The target is a LexA repressor DNA-binding domain-containing protein from an unclassified Microbacterium.

Target sequence, possibly a single domain: MTARARNTDPSTSHEAAAVAESSVAASQRAVLDILHEALMPLTDEEIVGYLRGQFSPSRVRTARGELQAQGLVEYAGTVKPPGKRTSCRTWIAKADVA

Starting nanobody binder, numbered sequentially like the target: QVQLQESGGGLVQAGGSLRLSCAASGRTFSILLMGWYRQAPGKERELVATILRSGAANYADSVRGRFTIARDNAKNTVYLQMNSLNPEDTAVYYCNAAERNEYYGPPYEYWGQGTQVTVSS

Co-folded model of the target and the binder:
Amino acid sequence: MTARARNTDPSTSHEAAAVAESSVAASQRAVLDILHEALMPLTDEEIVGYLRGQFSPSRVRTARGELQAQGLVEYAGTVKPPGKRTSCRTWIAKADVA
Amino acid sequence: QVQLQESGGGLVQAGGSLRLSCAASGRTFSILLMGWYRQAPGKERELVATILRSGAANYADSVRGRFTIARDNAKNTVYLQMNSLNPEDTAVYYCNAAERNEYYGPPYEYWGQGTQVTVSS
């Protein structure tokens, strides 16, 4: 008689991992869509504002950094927004290569 | 090449409402973002709200839930519905529009002359 070790519930762990990956992918797509629609440099604060209620500010900033690491978003210089004391970095979606 | 004309300002009692309009004319097809800023006496100009062509909107925390920005792309017009006004909302309100820079540089920005909103206590 061969005894099998009990497996952890893979559907629960797999479901949690799939939800987490889906949320990360969804946030990255949302950030990229905002940048493609705007077609101009945006600060992280602006991107956060357009996505308020969909993703946390922390998730949005992280997604922007992830997209930058993937080569889909790039640094586009700084601006000093009205009423701000210091300059803020801006970001653009990279143009498609023909 | 784009001109912005605000209207709808005036005097209103606290708790009241106003609706601002800003009509864009000229080469408006390339306008991507429109919005409202305000400047109270002795203060720096600050963001109130901006809106993309899709209707995605961004609001300052001080006005969220009380102000609503809306955009009519067919009329090249942006609106600001201001509800539950208080004296701290007293300011000159400026319309802003951003035009696409084809080379992914800083956008070309346009500003209206401003419209006064005064909220009496």
């Amino acid at each position: 008689m061969t005894a099998r070790a009990r497996n952890t519930d893979p559907s629960t762990s797999h479901e949690a991992a799939a939800v987490a990956e889906s949320s990360v992918a969804a946030s990255q797509r949302a950030v990229l869509d905002i940048l493609h629609e705007a077609l101009m440099p945006l600060t992280d604060e602006e991107i956060v504002g357009y996505l308020r209620g969909q993703f946390s500010p922390s998730r949005v900033r992280t997604a922007r950094g992830e997209l930058q690491a993937q080569g889909l978003v790039e640094y586009a210089g700084t601006v000093k927004p009205p009423g701000k004391r210091t300059s803020c970095r801006t970001w653009i979606a990279k143009a498609d290569v023909a | 090449q784009v001109q912005l004309q605000e209207s709808g300002g005036g005097l209103v009692q606290a708790g009241g409402s106003l609706r601002l309009s800003c009509a864009a004319s000229g080469r408006t097809f390339s306008i991507l973002l429109m919005g409202w800023y305000r400047q109270a006496p002795g203060k720096e100009r600050e963001l109130v709200a901006t809106i993309l062509r899709s209707g995605a909107a961004n609001y300052a925390d001080s006005v969220r839930g009380r102000f609503t920005i809306a955009r009519d792309n067919a009329k090249n017009t942006v609106y600001l519905q201001m509800n539950s006004l208080n004296p701290e909302d007293t300011a000159v309100y400026y319309c802003n529009a951003a035009e696409r820079n084809e080379y992914y540089g800083p956008p070309y920005e346009y500003w209206g002359q401003g419209t006064q909103v005064t909220v009496s206590s």

All structures and outcomes here are computed, and none has been confirmed by experiment.

## Mutant 1: Pro107Asp

Problem: How does Pro107Asp, in the binder's CDR3 loop, compare with the starting baseline?

Solution: It is predicted to be deleterious. Pro107 rests against target Met40 and Pro41, whereas aspartate finds no lasting partner, and binder Arg53 loses its backbone hydrogen bond to target Glu37. A charged, flexible residue probably replaces the rigid nonpolar ring poorly.

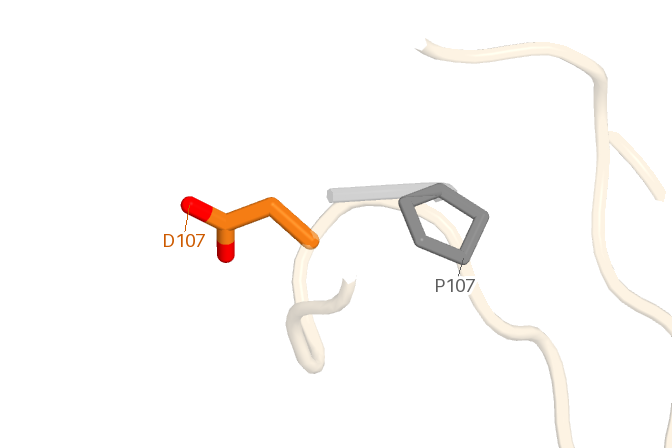
Pro107Asp, with the old side chain gray and the new orange; target residues, blue in these views, are too distant to appear here. Only one of the repeated predictions is pictured each time, with dashes for its possible hydrogen bonds; the description keeps to bonds found in a majority of the models.

## Mutant 2: Leu52His

Problem: What does Leu52His do in CDR2?

Solution: The mutant ranks far lower. Leu52 lies against Glu37 and Tyr50 on the target's helices, but with histidine the model cannot place the binder reliably. The site may need leucine's nonpolar, branched shape.

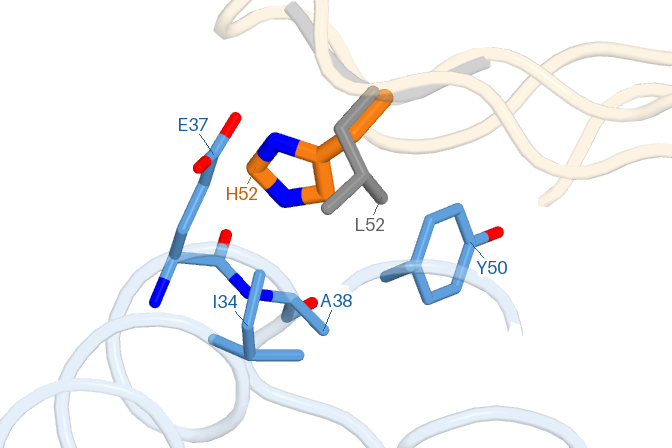
Leu52His overlaid on the baseline pose, near target Ile34, Glu37, Ala38 and Tyr50.

## Mutant 3: Arg53Ser

Problem: What happens when Arg53Ser shortens a CDR2 side chain?

Solution: Binding becomes much less likely, by the model, and no dependable pose emerges. Arg53 hydrogen bonds to target Glu37 through its backbone, which serine also has, so that contact does not explain the result. Losing a positive charge near the glutamate may contribute.

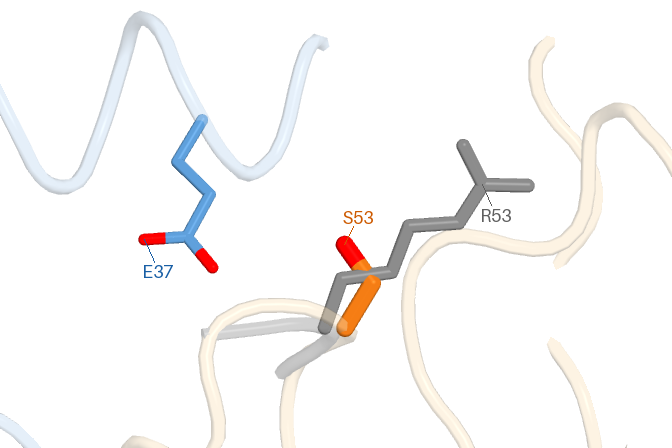
Arg53Ser overlaid on the baseline pose, beside target Glu37.

## Mutant 4: Leu32Phe

Problem: How does CDR1 respond to Leu32Phe?

Solution: The substitution is expected to hurt badly. Leu32 nestles against the target loop residues Leu39 and Met40, while the mutant has no trustworthy placement. Phenylalanine is also hydrophobic, so its larger ring is the likelier difficulty.

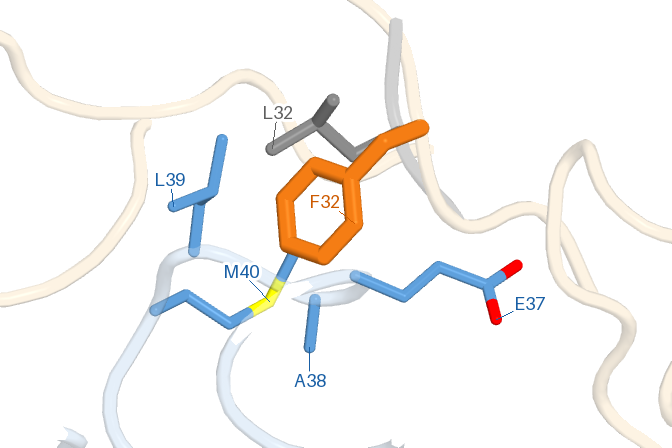
Leu32Phe overlaid on the baseline pose, with target Glu37, Ala38, Leu39 and Met40.

## Mutant 5: Leu52Asn

Problem: What is the effect of Leu52Asn in CDR2?

Solution: It is predicted to be strongly deleterious. Leucine's packing against target Glu37 and Tyr50 gives way to an uncertain complex. Asparagine branches much as leucine does but is polar, suggesting that a similar outline is not enough.

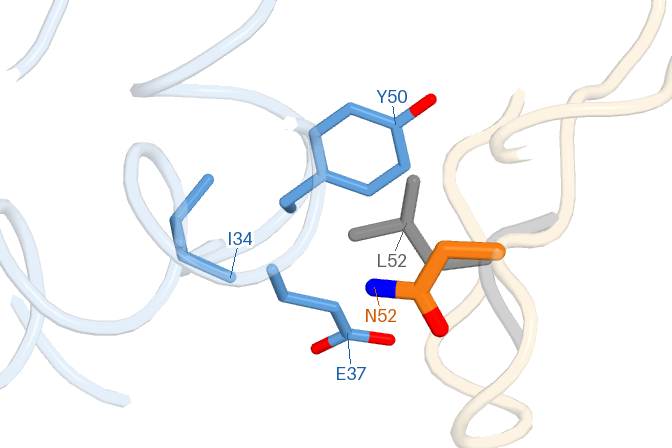
Leu52Asn overlaid on the baseline pose, near target Ile34, Glu37 and Tyr50.

## Mutant 6: Thr50Leu

Problem: Where does the CDR2 substitution Thr50Leu rank?

Solution: It ranks far below the baseline. Binder Thr50 hydrogen bonds to target Tyr50, and with leucine the model settles on no clear arrangement. Leucine lacks the hydroxyl and adds bulk, and either change could be responsible.

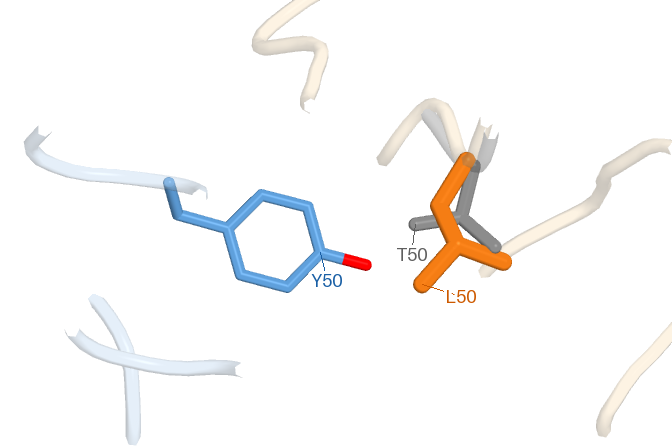
Thr50Leu overlaid on the baseline pose, beside target Tyr50.

## Mutant 7: Leu52Pro

Problem: How does Leu52Pro affect CDR2?

Solution: This mutant is predicted to bind much more weakly and has no reliable pose. Proline is nonpolar, but its short ring probably cannot cover target Glu37 and Tyr50 as leucine does. It may also distort the loop's backbone.

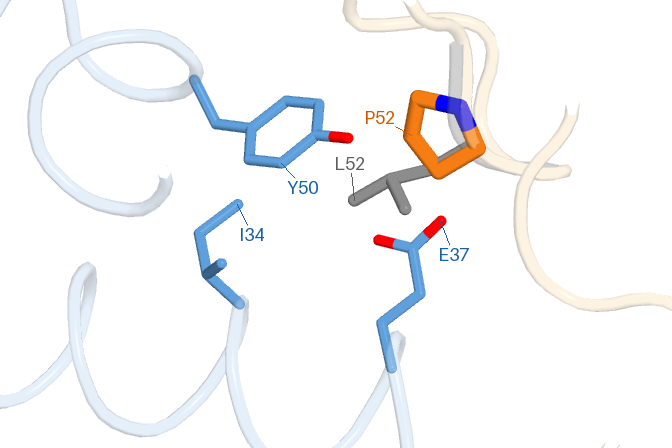
Leu52Pro overlaid on the baseline pose, near target Ile34, Glu37 and Tyr50.

## Mutant 8: Leu52Glu

Problem: What follows when Leu52Glu puts a charge in CDR2?

Solution: The mutant ranks far lower, again without a credible placement. Its carboxylate would sit where leucine meets target Tyr50 and Glu37, possibly repelling the latter. Taken together, the four replacements suggest that position 52 needs both nonpolar character and leucine's reach.

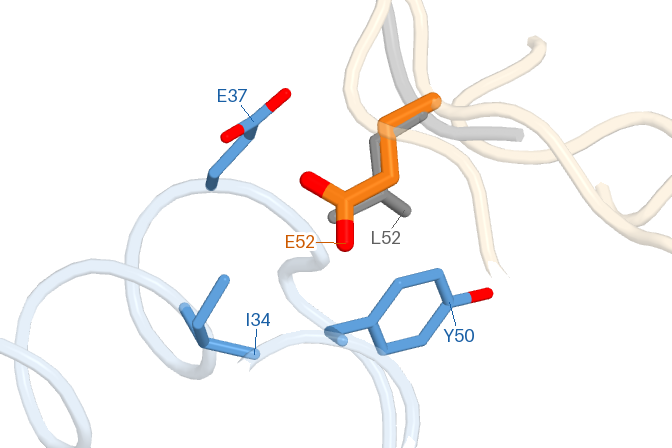
Leu52Glu overlaid on the baseline pose, near target Ile34, Glu37 and Tyr50.

## Mutant 9: Asn58Tyr

Problem: How does Asn58Tyr, farther along CDR2, fare?

Solution: It is less likely to bind, by the model. Asn58 fits against Gly49 and Tyr50 on a target helix. The mutant docks differently, with its tyrosine only grazing target Gln54. The large ring may not fit where the binder approaches the helix closely.

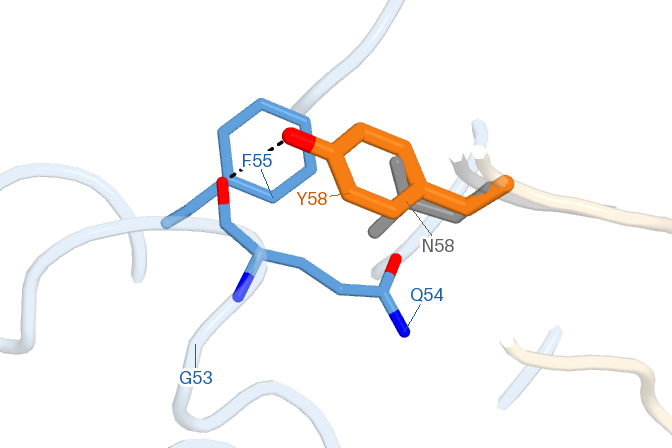
Asn58Tyr with the baseline binder overlaid on the new pose, near target Gly53, Gln54 and Phe55.

## Mutant 10: Leu32His

Problem: What does Leu32His do in CDR1?

Solution: It is predicted to be neutral, so the starting design remains the baseline. Histidine keeps leucine's contact with target Leu39 and trades Met40 for Ala38. Binder Leu52 gains target Ile34, while binder Asp61 loses its salt bridge to target Arg52. These shifts may offset each other. Histidine's ring is smaller than phenylalanine's, so size may matter more than polarity here.

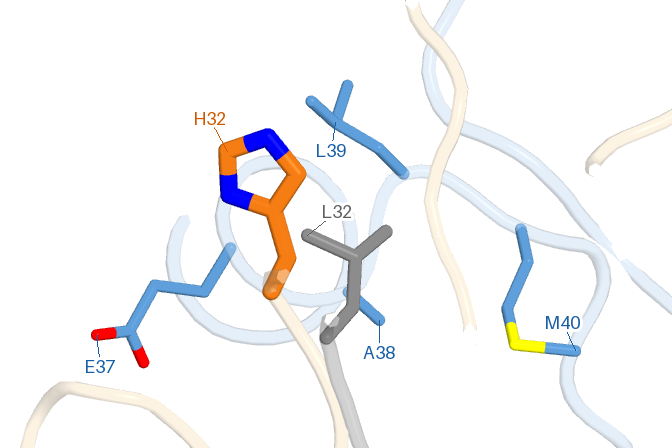
Leu32His beside target Glu37, Ala38, Leu39 and Met40.

## Mutant 11: Ser30Gly

Problem: What happens when Ser30Gly removes a CDR1 side chain?

Solution: The mutant ranks higher and becomes the baseline. Neither residue holds a persistent contact with the target, but binder Leu52 now reaches target Ile34. Glycine's backbone freedom may let the loops settle better. However, the same contact appears with the neutral Leu32His, so it does not fully explain the gain.

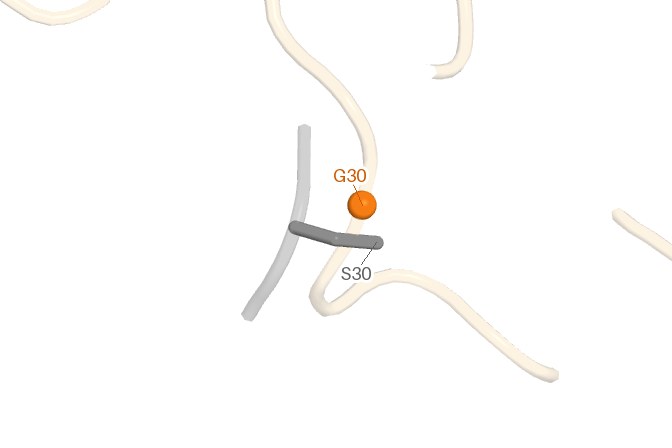
Ser30Gly, with no target residue near enough to draw.

## Mutant 12: Gly105Ala

Problem: How does Gly105Ala in CDR3 compare with the Ser30Gly baseline?

Solution: It is predicted to bind much more tightly, and the baseline now carries both substitutions. Alanine, like the glycine before it, only brushes target Pro41. The difference lies at binder Tyr103, which now packs against target Leu39 and Ile92 and hydrogen bonds to the backbone of target Ala93. Alanine restricts the backbone more than glycine does, and may favor a loop shape that presents this tyrosine to the target.

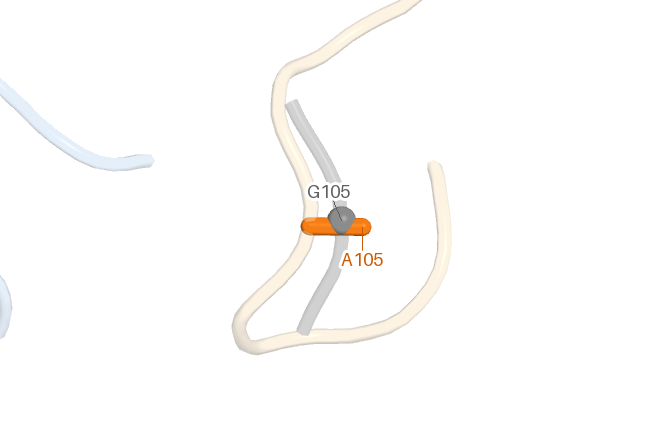
Gly105Ala, with no target residue close enough to show.

## Mutant 13: Ala56Thr

Problem: What is the effect of Ala56Thr in CDR2?

Solution: It is expected to hurt severely. Ala56 sits at the edge of contact with target Ile34, Glu37 and Tyr50, and threonine leaves the pose unresolved. A branched side chain may crowd these helices, so light contact need not mean spare room.

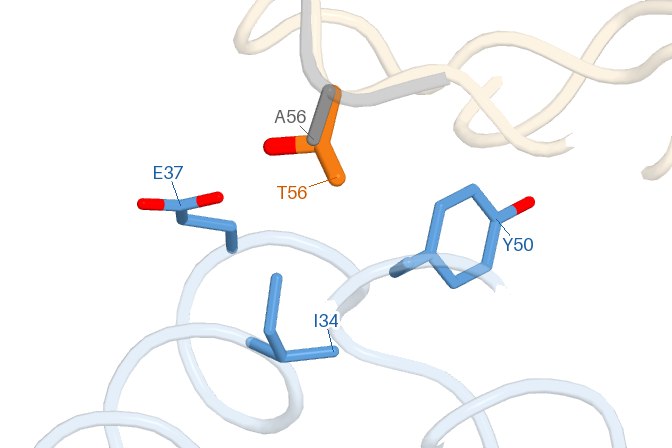
Ala56Thr overlaid on the baseline pose, near target Ile34, Glu37 and Tyr50.

## Mutant 14: Pro107Ile

Problem: Where does the CDR3 substitution Pro107Ile rank?

Solution: It ranks lower than the baseline. Isoleucine keeps proline's contact with target Met40, but other contacts shift. Around target Glu37, binder Leu52 gains packing and binder Arg53 and Ser54 gain backbone hydrogen bonds, while Ser54 loses its packing. Binder Asp61 loses its salt bridge to target Arg52, and binder Tyr104 no longer packs against target Glu74. Since both aspartate and isoleucine fall short, proline's hold on the loop shape probably matters.

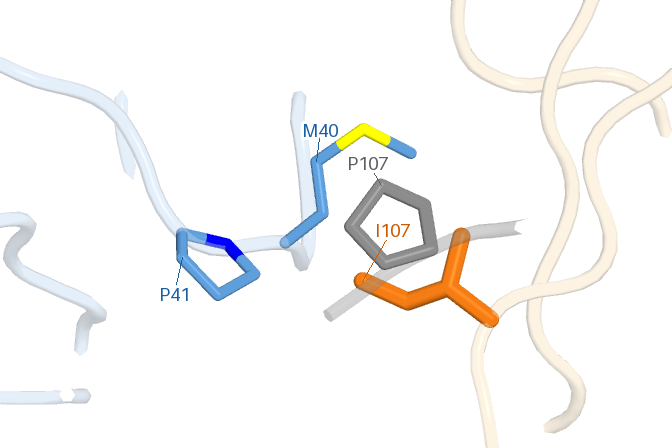
Pro107Ile beside target Met40 and Pro41.

## Mutant 15: Ala57Phe

Problem: What does Ala57Phe do in CDR2?

Solution: The substitution is predicted to be neutral and is not carried forward. Both residues merely skim target Gly49 and Tyr50, and binder Leu52 loses its contact with target Ile34. The ring probably points away from the interface, where extra bulk makes little difference.

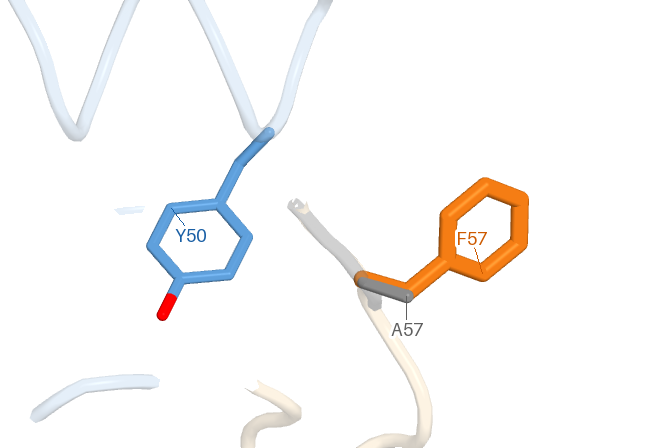
Ala57Phe near target Tyr50.

## Mutant 16: Tyr103Phe

Problem: What happens when Tyr103Phe removes a hydroxyl from CDR3?

Solution: The mutant is far less likely to bind, by the model. Tyr103 lies against target Leu39, Ile92, Ala93 and Ala95 and hydrogen bonds to the Ala93 backbone. Phenylalanine sustains none of these contacts, and binder Ser54 also stops packing against target Glu37. The hydroxyl appears to anchor the ring on this nonpolar patch.

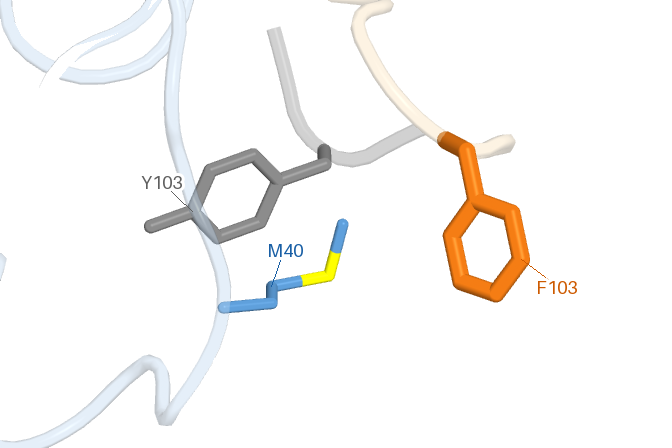
Tyr103Phe with the baseline binder overlaid on the new pose, near target Met40.

## Mutant 17: Asn58Gln

Problem: How does Asn58Gln, one carbon longer, fare in CDR2?

Solution: It is predicted to be strongly deleterious. The binder adopts another pose, exchanging asparagine's packing against target Gly49 and Tyr50 for a hydrogen bond from glutamine to the backbone of target Ala26. Tyrosine also displaces the binder, suggesting that this position needs a short side chain.

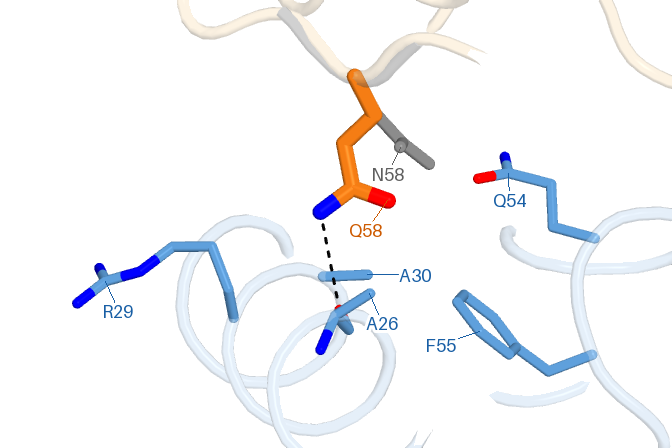
Asn58Gln with the baseline binder overlaid on the new pose, near target Ala26, Arg29, Ala30, Gln54 and Phe55.

## The resulting design

The best design carries Ser30Gly and Gly105Ala. It ranks far higher than the start, and its interface is predicted with confidence.

Final sequence: QVQLQESGGGLVQAGGSLRLSCAASGRTFGILLMGWYRQAPGKERELVATILRSGAANYADSVRGRFTIARDNAKNTVYLQMNSLNPEDTAVYYCNAAERNEYYAPPYEYWGQGTQVTVSS

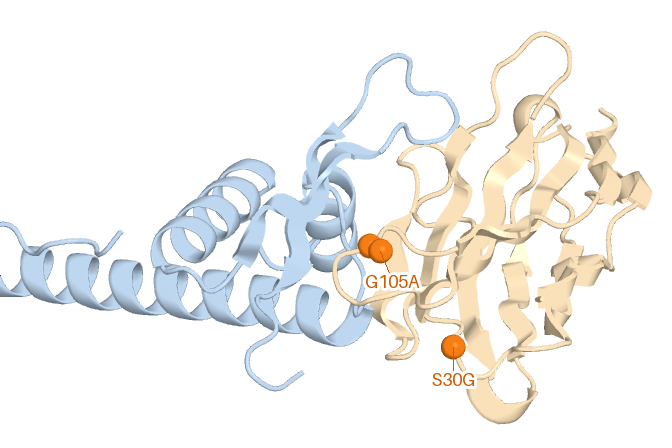
The final complex, with the target pale blue, the binder pale orange and the side chains that differ from the start as orange spheres.

## What this target wants

Against the target's helices, the predictions favor a compact CDR2: nonpolar Leu52 on target Ile34, Ala38 and Tyr50, hydroxyls at binder Thr50 and Ser54 bonding to target Tyr50 and Glu37, and short Ala56 and Asn58. They also favor keeping binder Arg53.

Around target Leu39 and Met40, they favor modest, mostly nonpolar side chains, supplied by binder Leu32, Leu33, Ala98 and the rigid Pro107. Binder Tyr103 and Tyr104 add packing around target Ile92 and hydrogen bonds to target Ala93, Ala95 and Glu74. In the framework, Asp61 pairs with target Arg52, while Tyr37 and Trp111 meet target Pro82, though none of these three is varied.

The predictions disfavor replacing binder Leu52 or Pro107, enlarging positions 56 or 58, placing phenylalanine at 32, and losing the hydroxyl at 50 or 103. They favor glycine at 30 and alanine at 105, positions with little or no target contact that probably act by shaping the loops.